Engineer: A phenylalanine on one of the target's helices lies right under this nanobody's CDR3 loop. The target is a HicB-like antitoxin domain protein from Lactobacillales, and both chains are numbered sequentially, without an antibody scheme.

The target is: MLFYLAVFTQGERYITVTFPDIPSAITQGKTQEEALEMAQEVLGFALEDYEKYPKASDIVELQKQHPESTIAVIGIDMAAYNRRYHSKKAPNPFD

The starting nanobody is: QVQLQESGGGLVQAGGSLRLSCAASGRIPDNTLMAWFRQTPGKEREFVAAIFWGDGDPLYADSVKGRLTISRGNAKNTVSLQMNVLKPDDTAVYYCAALRYSGGRYYRYWGQGTQVTVSS

Here is the predicted structure of the unmutated complex.
């Protein structure tokens, strides 16, 4: 189980989600619930590209850098994520 | 299937400017992230800038803040990267990318890349 900090920033029409420790993990949602869901999905997707996972930042220091944003801890089980992804792409056992 | 084509690269003197463009082959769906990455030989691709289609709020890597501007282009289905006060360290192949969420998962599409060379 991996944990990374996500920064939620309200834009004009969308909540933008960024991960300071994973620059390629960027997404958005129209509501807080959608943004949280998209944050979990993009985190798993971005981590697929890493042989060694990035070190996670400290929440206290990150909050000082983003006083106008909401910071949340996003958890990901990469084994479960990879099984779900492979299940969607798994070959038909009855070729 | 989205196809992306970059243009606008070239040779420029330090302190100069270039404007890169990325054209998508079709309509860009809502919730698409359009991004620029760059790569120098022997290094991994580095994030430069991104913009959400339909939001308009740009995102920048710290290394380029204040010098580069990403925006929707004037032409349909394009994004632009305005590059000002160019430095030799900005020399790289610049790739356009689209990050799309569909069918419960993300897909990433890359362009072919355009060379930017900044001479001192």
């Amino acid at each position: 189980m991996l944990f990374y900090l996500a920064v939620f920033t309200q834009g004009e029409r969308y909540i933008t989600v960024t991960f300071p420790d994973i620059p390629s993990a960027i997404t958005q949602g129209k509501t807080q619930e959608e943004a949280l869901e998209m944050a979990q999905e993009v985190l798993g997707f971005a981590l697929e590209d890493y042989e060694k996972y990035p070190k996670a930042s400290d929440i206290v220091e990150l909050q000082k850098q983003h006083p106008e944003s909401t910071i949340a801890v996003i958890g990901i089980d990469m084994a479960a994520y990879n099984r779900r992804y492979h299940s969607k792409k798994a070959p038909n056992p009855f070729d | 299937q989205v196809q992306l084509q970059e243009s606008g690269g070239g040779l420029v003197q330090a302190g100069g400017s270039l404007r890169l463009s990325c054209a998508a082959s079709g309509r860009i769906p809502d919730n698409t992230l359009m991004a620029w990455f760059r790569q120098t030989p022997g290094k991994e691709r580095e994030f430069v800038a991104a913009i959400f289609w339909g939001d308009g709020d740009p995102l920048y890597a710290d290394s380029v803040k204040g010098r580069l501007t990403i925006s929707r282009g004037n032409a349909k289905n394009t994004v632009s990267l305005q590059m000002n006060v160019l430095k030799p360290d900005d020399t790289a192949v610049y790739y356009c990318a689209a990050l799309r969420y569909s069918g419960g998962r993300y897909y990433r599409y890359w362009g072919q890349g355009t060379q930017v060379t900044v001479s001192s």

Analyst: That residue is Phe45, contacted by the binder's Leu99, Tyr106 and Arg108. CDR2 lies against the target's Tyr14, Thr16, Ile26 and Gln28. All structures and binding effects here are computed, not measured.

Engineer: If the binder carried L59R and R105K, would it bind more strongly?

Analyst: No, predicted binding stays about the same, so neither is kept. In CDR2, Arg59 retains leucine's contacts with target Thr16 and Ile26 and adds a hydrogen bond to Thr16. In CDR3, Lys105, long and positive like arginine, still rests on target Tyr85.

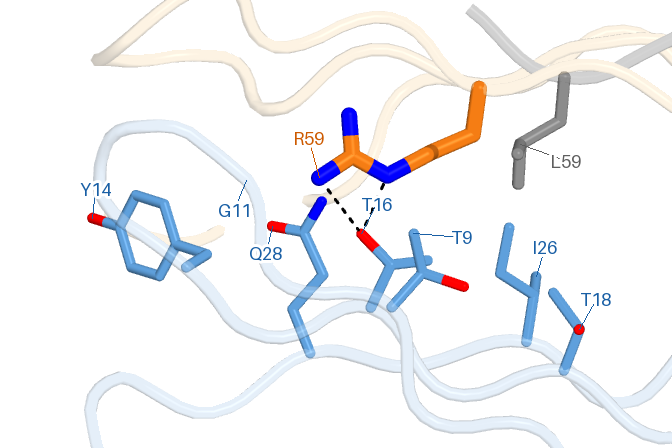
L59R is shown near target Thr16 and Ile26, with the old side chain gray, the new one orange and target residues blue. In every panel, a dashed line is a polar contact in that particular model; the text counts only contacts that most of the models share.

Engineer: Would G54D with R108Y leave binding unaffected?

Analyst: No, predicted binding drops. The binder's Gly54, in CDR2, has no steady contact, but Arg108 forms a salt bridge with target Asp49, which tyrosine cannot make. The mutant has no reliable placement, so that explanation is an inference.

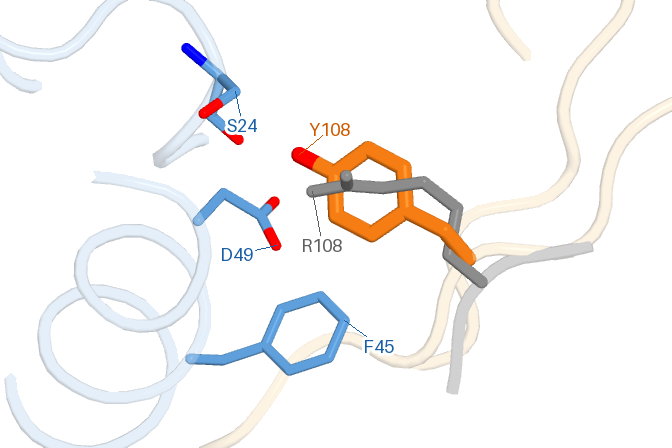
R108Y is overlaid on the earlier design's pose, near target Phe45 and Asp49.

Engineer: Are G54F and R108N likely to reinforce the interaction?

Analyst: No, they are predicted to undermine it. Asparagine lacks arginine's charge and reach toward target Asp49, while phenylalanine adds bulk to CDR2. The docking is uncertain, and either could be responsible.

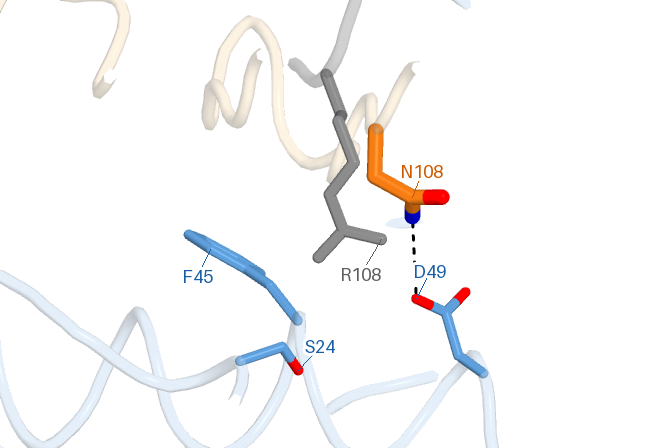
R108N appears beside target Phe45 and Asp49.

Engineer: Does R108E alone improve or worsen binding?

Analyst: It worsens predicted binding, this time with the binder's Gly54 intact. No dependable complex emerges, but glutamate would plausibly turn the attraction to target Asp49 into repulsion.

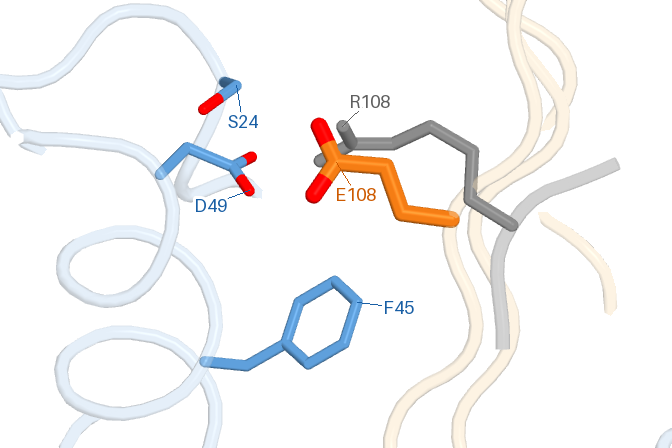
R108E is drawn with target Ser24, Phe45 and Asp49.

Engineer: Do G54E and R105I make this a weaker binder?

Analyst: Yes, much weaker in the prediction, with no clear binding arrangement. Branched, uncharged isoleucine may fit target Tyr85 less well than arginine, though its effect cannot be separated from the glutamate's.

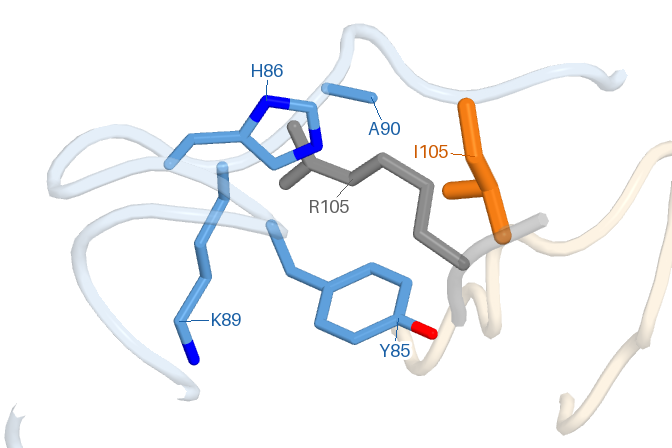
R105I is shown near target Tyr85 and Lys89.

Engineer: Tell me plainly whether G54W with R108V helps or harms.

Analyst: It harms predicted binding severely. Valine cannot pair with target Asp49, and tryptophan may crowd CDR2, but the structure is too uncertain to confirm either cause.

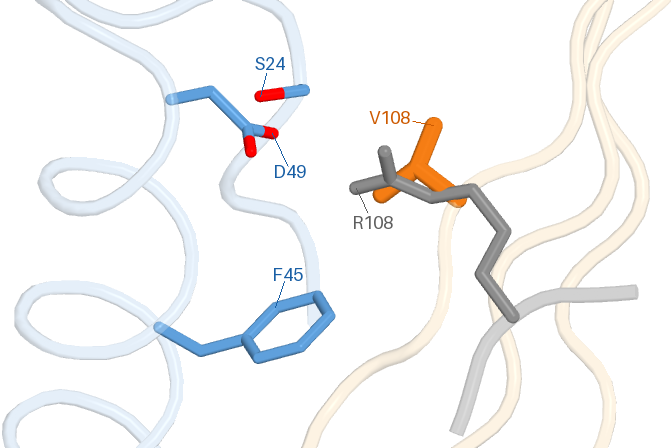
R108V appears with target Phe45 and Asp49.

Engineer: If the binder carried G54W and R105T, would binding get stronger?

Analyst: No, it is expected to weaken. Threonine offers less length to lay against target Tyr85 than arginine does. Again the glycine changes too, and the mutant's contacts are unresolved.

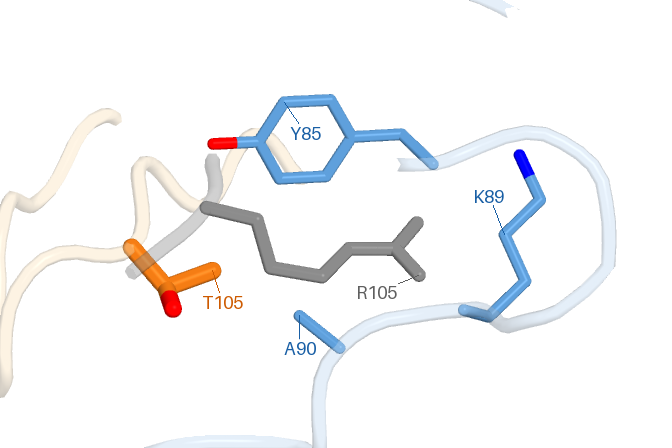
R105T is drawn beside target Tyr85, Lys89 and Ala90.

Engineer: Is it true that G54Q and Y106V would leave binding unaffected?

Analyst: No, computed binding drops sharply. The binder's Tyr106 hydrogen-bonds to target Thr27 and nestles against Met38, Glu41, Val42 and Phe45. Valine probably cannot fill that space, although this double mutant gives no trustworthy complex to inspect.

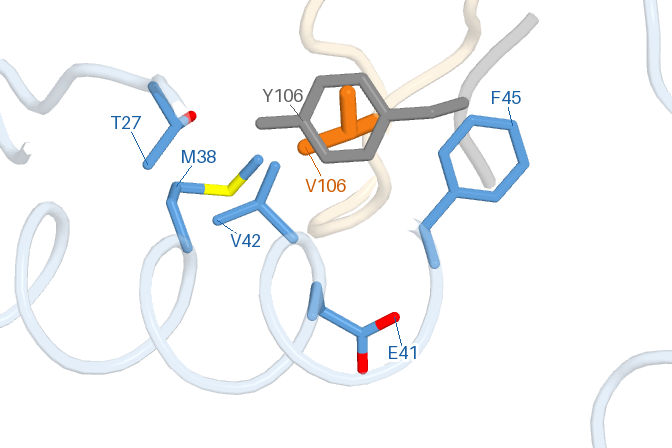
Y106V is shown among target Thr27, Met38, Val42 and Phe45.

Engineer: Is the interaction likely to be reinforced by D55L and L99P?

Analyst: No, the prediction has it undermined. The binder's Asp55 touches target Tyr14, and its Leu99 touches target Phe45. Proline might distort CDR3, but without a settled structure the cause stays open.

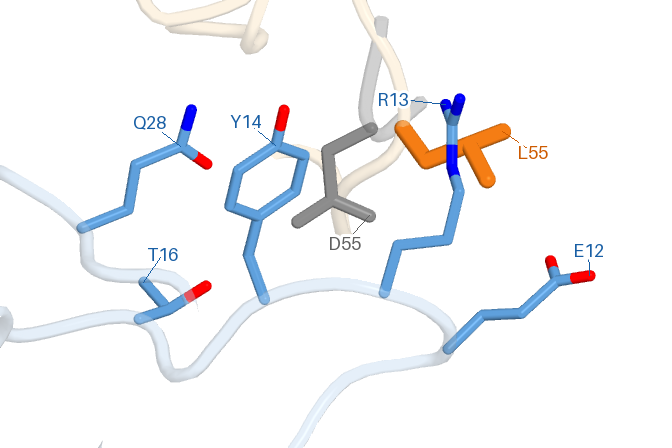
D55L is overlaid on the earlier design's pose, near target Arg13 and Tyr14.

Engineer: Can you tell me whether D55T with G104L improves or worsens binding?

Analyst: It worsens modelled binding. Gly104 in CDR3 only grazes target Glu41 and Lys88, so leucine may lack room or restrict the loop. Where this mutant sits is unclear.

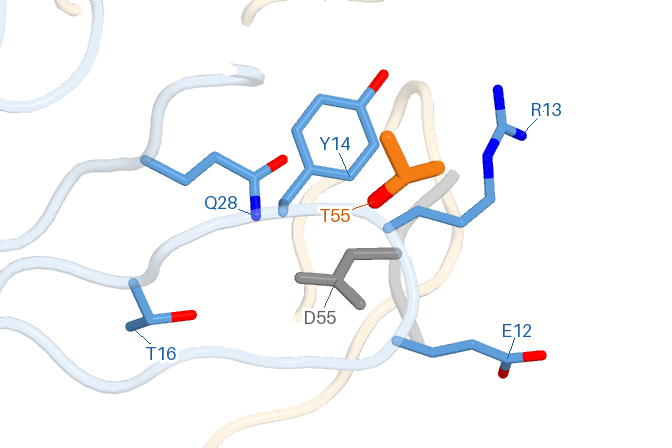
D55T appears near target Arg13 and Tyr14.

Engineer: Do D55T and Y106F make it a weaker binder?

Analyst: No, a stronger one by prediction, and it replaces the start as the best design so far. The binder's Thr55 touches target Arg13 as well as Tyr14. Its Phe106 gives up the hydrogen bond to target Thr27 and the contact with Met38, but stays against Glu41, Val42 and Phe45. The hydroxyl therefore seems dispensable, though neither replacement can be credited alone.

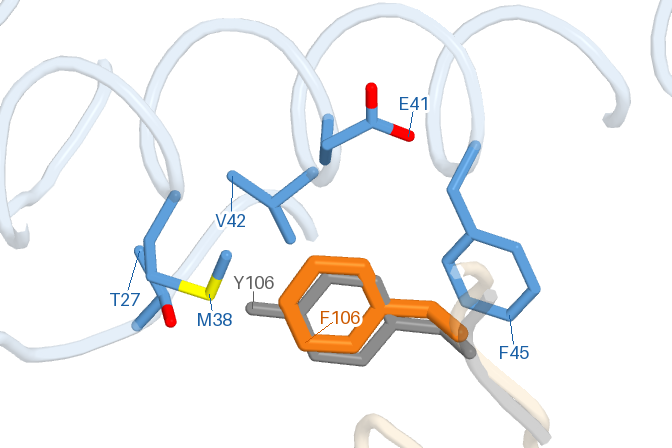
Y106F is drawn with target Thr27, Glu41, Val42 and Phe45.

Engineer: Does adding Y101Q and G104S help or harm?

Analyst: It harms predicted binding. In CDR3, Gln101 keeps tyrosine's contact with target Met38 but loses Glu41. The binder's Ser104 retains the backbone hydrogen bond that glycine now makes to target Tyr85, and adds hydrogen bonds to Tyr85 and Lys88. Those may not repay the loss of the ring or of glycine's flexibility.

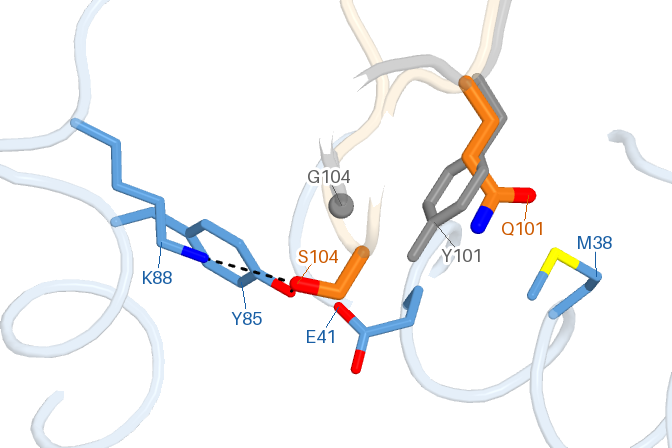
G104S and Y101Q are shown with target Met38, Glu41, Tyr85 and Lys88.

Engineer: If the binder carried N31D and L99Q, would binding get stronger?

Analyst: Yes, it is predicted to get much stronger, and both join the best design so far. The binder's Gln99 keeps leucine's contact with target Phe45 and adds a hydrogen bond to the backbone of Ile26. Position 31, in CDR1, has no steady contact before or after. That suggests glutamine is responsible, but an effect of the added charge cannot be excluded.

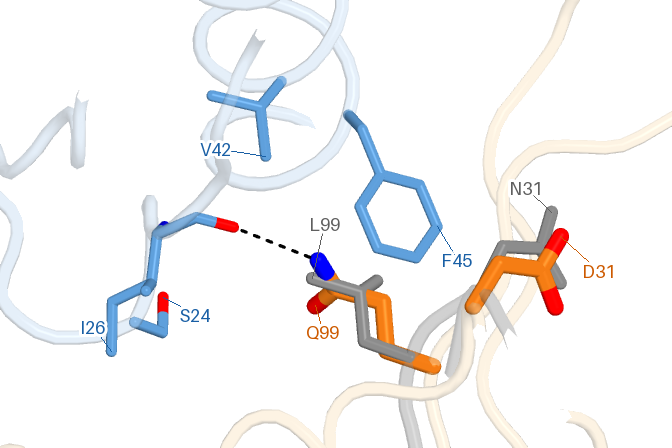
L99Q and N31D are shown with target Ile26 and Phe45.

Engineer: Would D57L leave binding unaffected?

Analyst: No, predicted binding rises, so it is carried forward. Asp57 in CDR2 has no lasting contact, whereas leucine leans on target Thr16, probably extending the nonpolar packing over that strand.

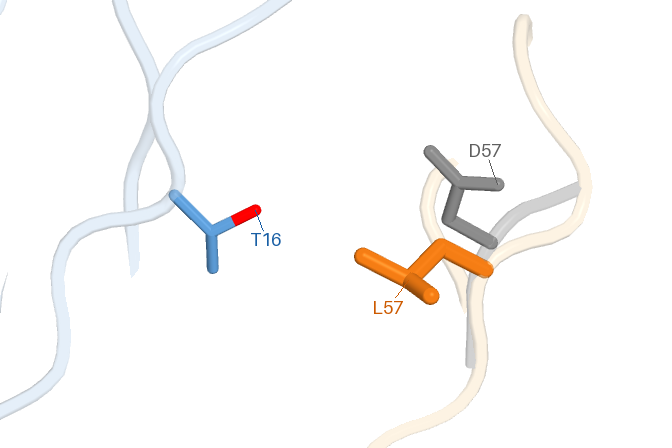
D57L appears beside target Thr16.

Engineer: Is R105F likely to reinforce the interaction?

Analyst: No, it is predicted to undermine it badly. In the best design so far, Arg105 hydrogen-bonds to the backbone of target Tyr85 and lies along Tyr85 and Lys88. Phenylalanine meets target Ala90 instead, the binder shifts, and its Gly104 loses the bond to target Tyr85. Arginine seems to hold this part of the loop in place.

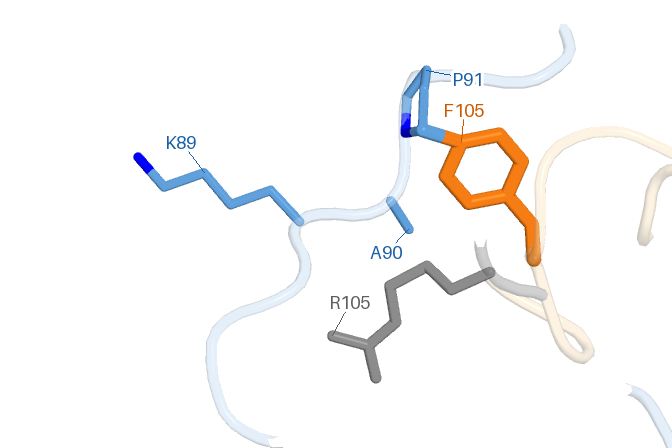
R105F is shown near target Lys89, Ala90 and Pro91, with the old binder laid onto the new pose.

Engineer: Does F106L improve or worsen binding?

Analyst: It greatly worsens computed binding. The binder's Phe106 by now contacts target Thr27, Met38, Glu41, Val42 and Phe45. Leucine keeps Val42 and Phe45 but moves toward Ser24 and Ala46, and the shifted binder's Gln99 and Arg108 both lose target Phe45. A hydrophobic side chain apparently isn't enough without the ring.

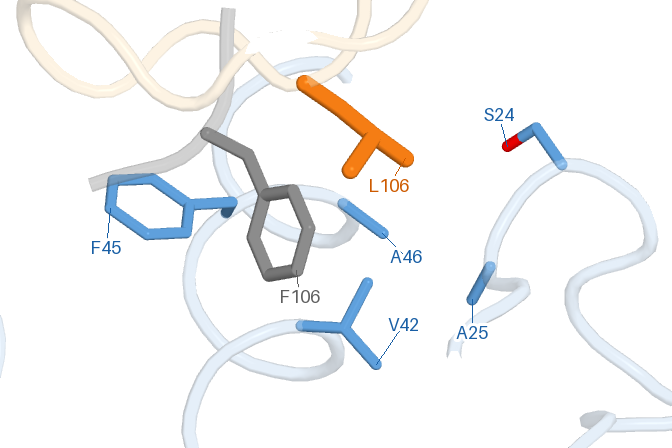
F106L is shown near target Ser24, Val42, Phe45 and Ala46, with the old binder laid onto the new pose.

Engineer: Does A98M make this a weaker binder?

Analyst: No, predicted binding is about unchanged, and alanine stays. Ala98 in CDR3 touches target Phe94, while methionine finds no steady partner, and the binder's Leu57 loses target Thr16. The contacts don't explain why this costs so little.

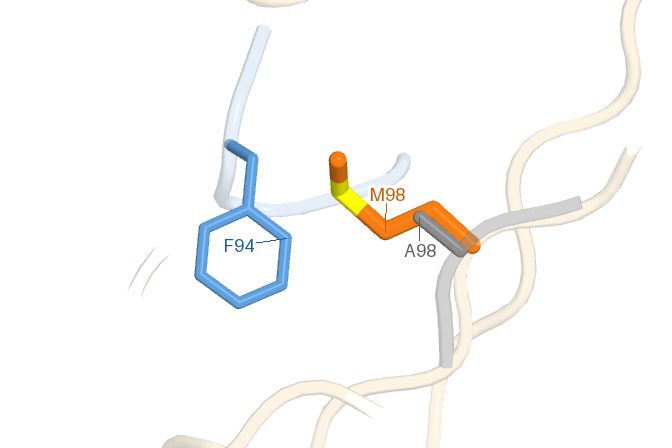
A98M is drawn with target Phe94.

Engineer: Tell me plainly whether R27W with R105W helps or harms.

Analyst: It does great harm to predicted binding. In CDR1, Trp27 loses only arginine's faint contact with target Phe94. The binder's Trp105 trades target Tyr85 and Lys88 for Ala90, and the binder shifts. The resemblance to R105F suggests position 105 is the main cause.

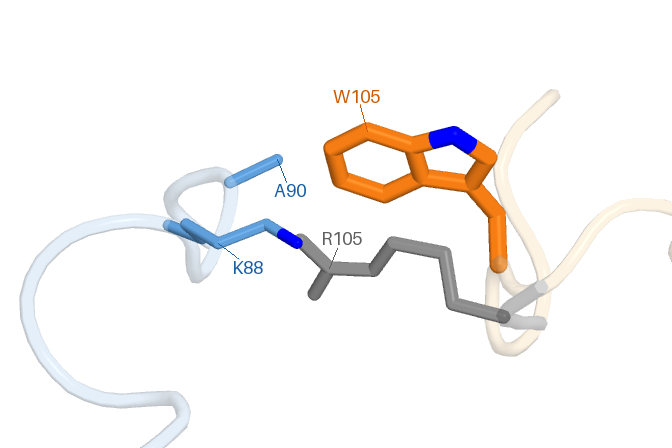
R105W is shown near target Lys88 and Ala90, with the old binder laid onto the new pose.

Engineer: Which design comes out best overall?

Analyst: The one with N31D, D55T, D57L, L99Q and Y106F. It is predicted to bind far better than the start, with a confidently modelled interface.

Its sequence is: QVQLQESGGGLVQAGGSLRLSCAASGRIPDDTLMAWFRQTPGKEREFVAAIFWGTGLPLYADSVKGRLTISRGNAKNTVSLQMNVLKPDDTAVYYCAAQRYSGGRFYRYWGQGTQVTVSS

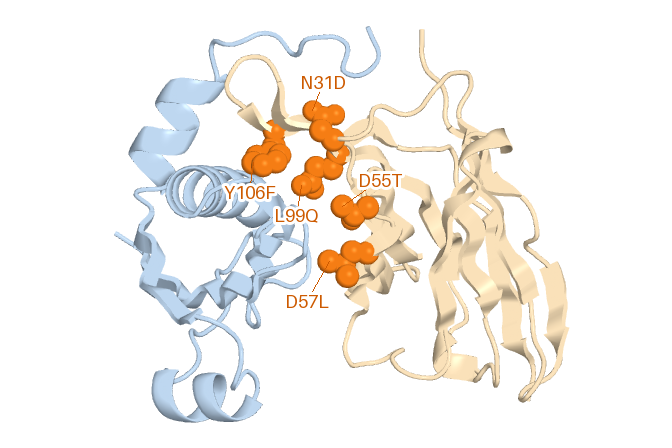
The whole final complex shows the target in pale blue and the binder in pale orange, with side chains that differ from the start as orange spheres.

Engineer: So what does this target want from a binder?

Analyst: The predictions favor a CDR3 fitted to the target's Phe45 helix. That means an aromatic ring at binder position 106, arginine at 108 to pair with target Asp49, and probably tyrosine at 101 against target Met38 and Glu41. Glutamine appears to suit 99, reaching both target Phe45 and the Ile26 backbone. Position 105 favors a long, positive side chain beside target Tyr85, and in CDR2, leucine at 57 suits target Thr16.

They disfavor an acid at binder position 108, aromatics at 105 and smaller aliphatic side chains at 106. The binder's glycines at 54 and 104 are safest kept, although every mutant that loses one also carries another replacement.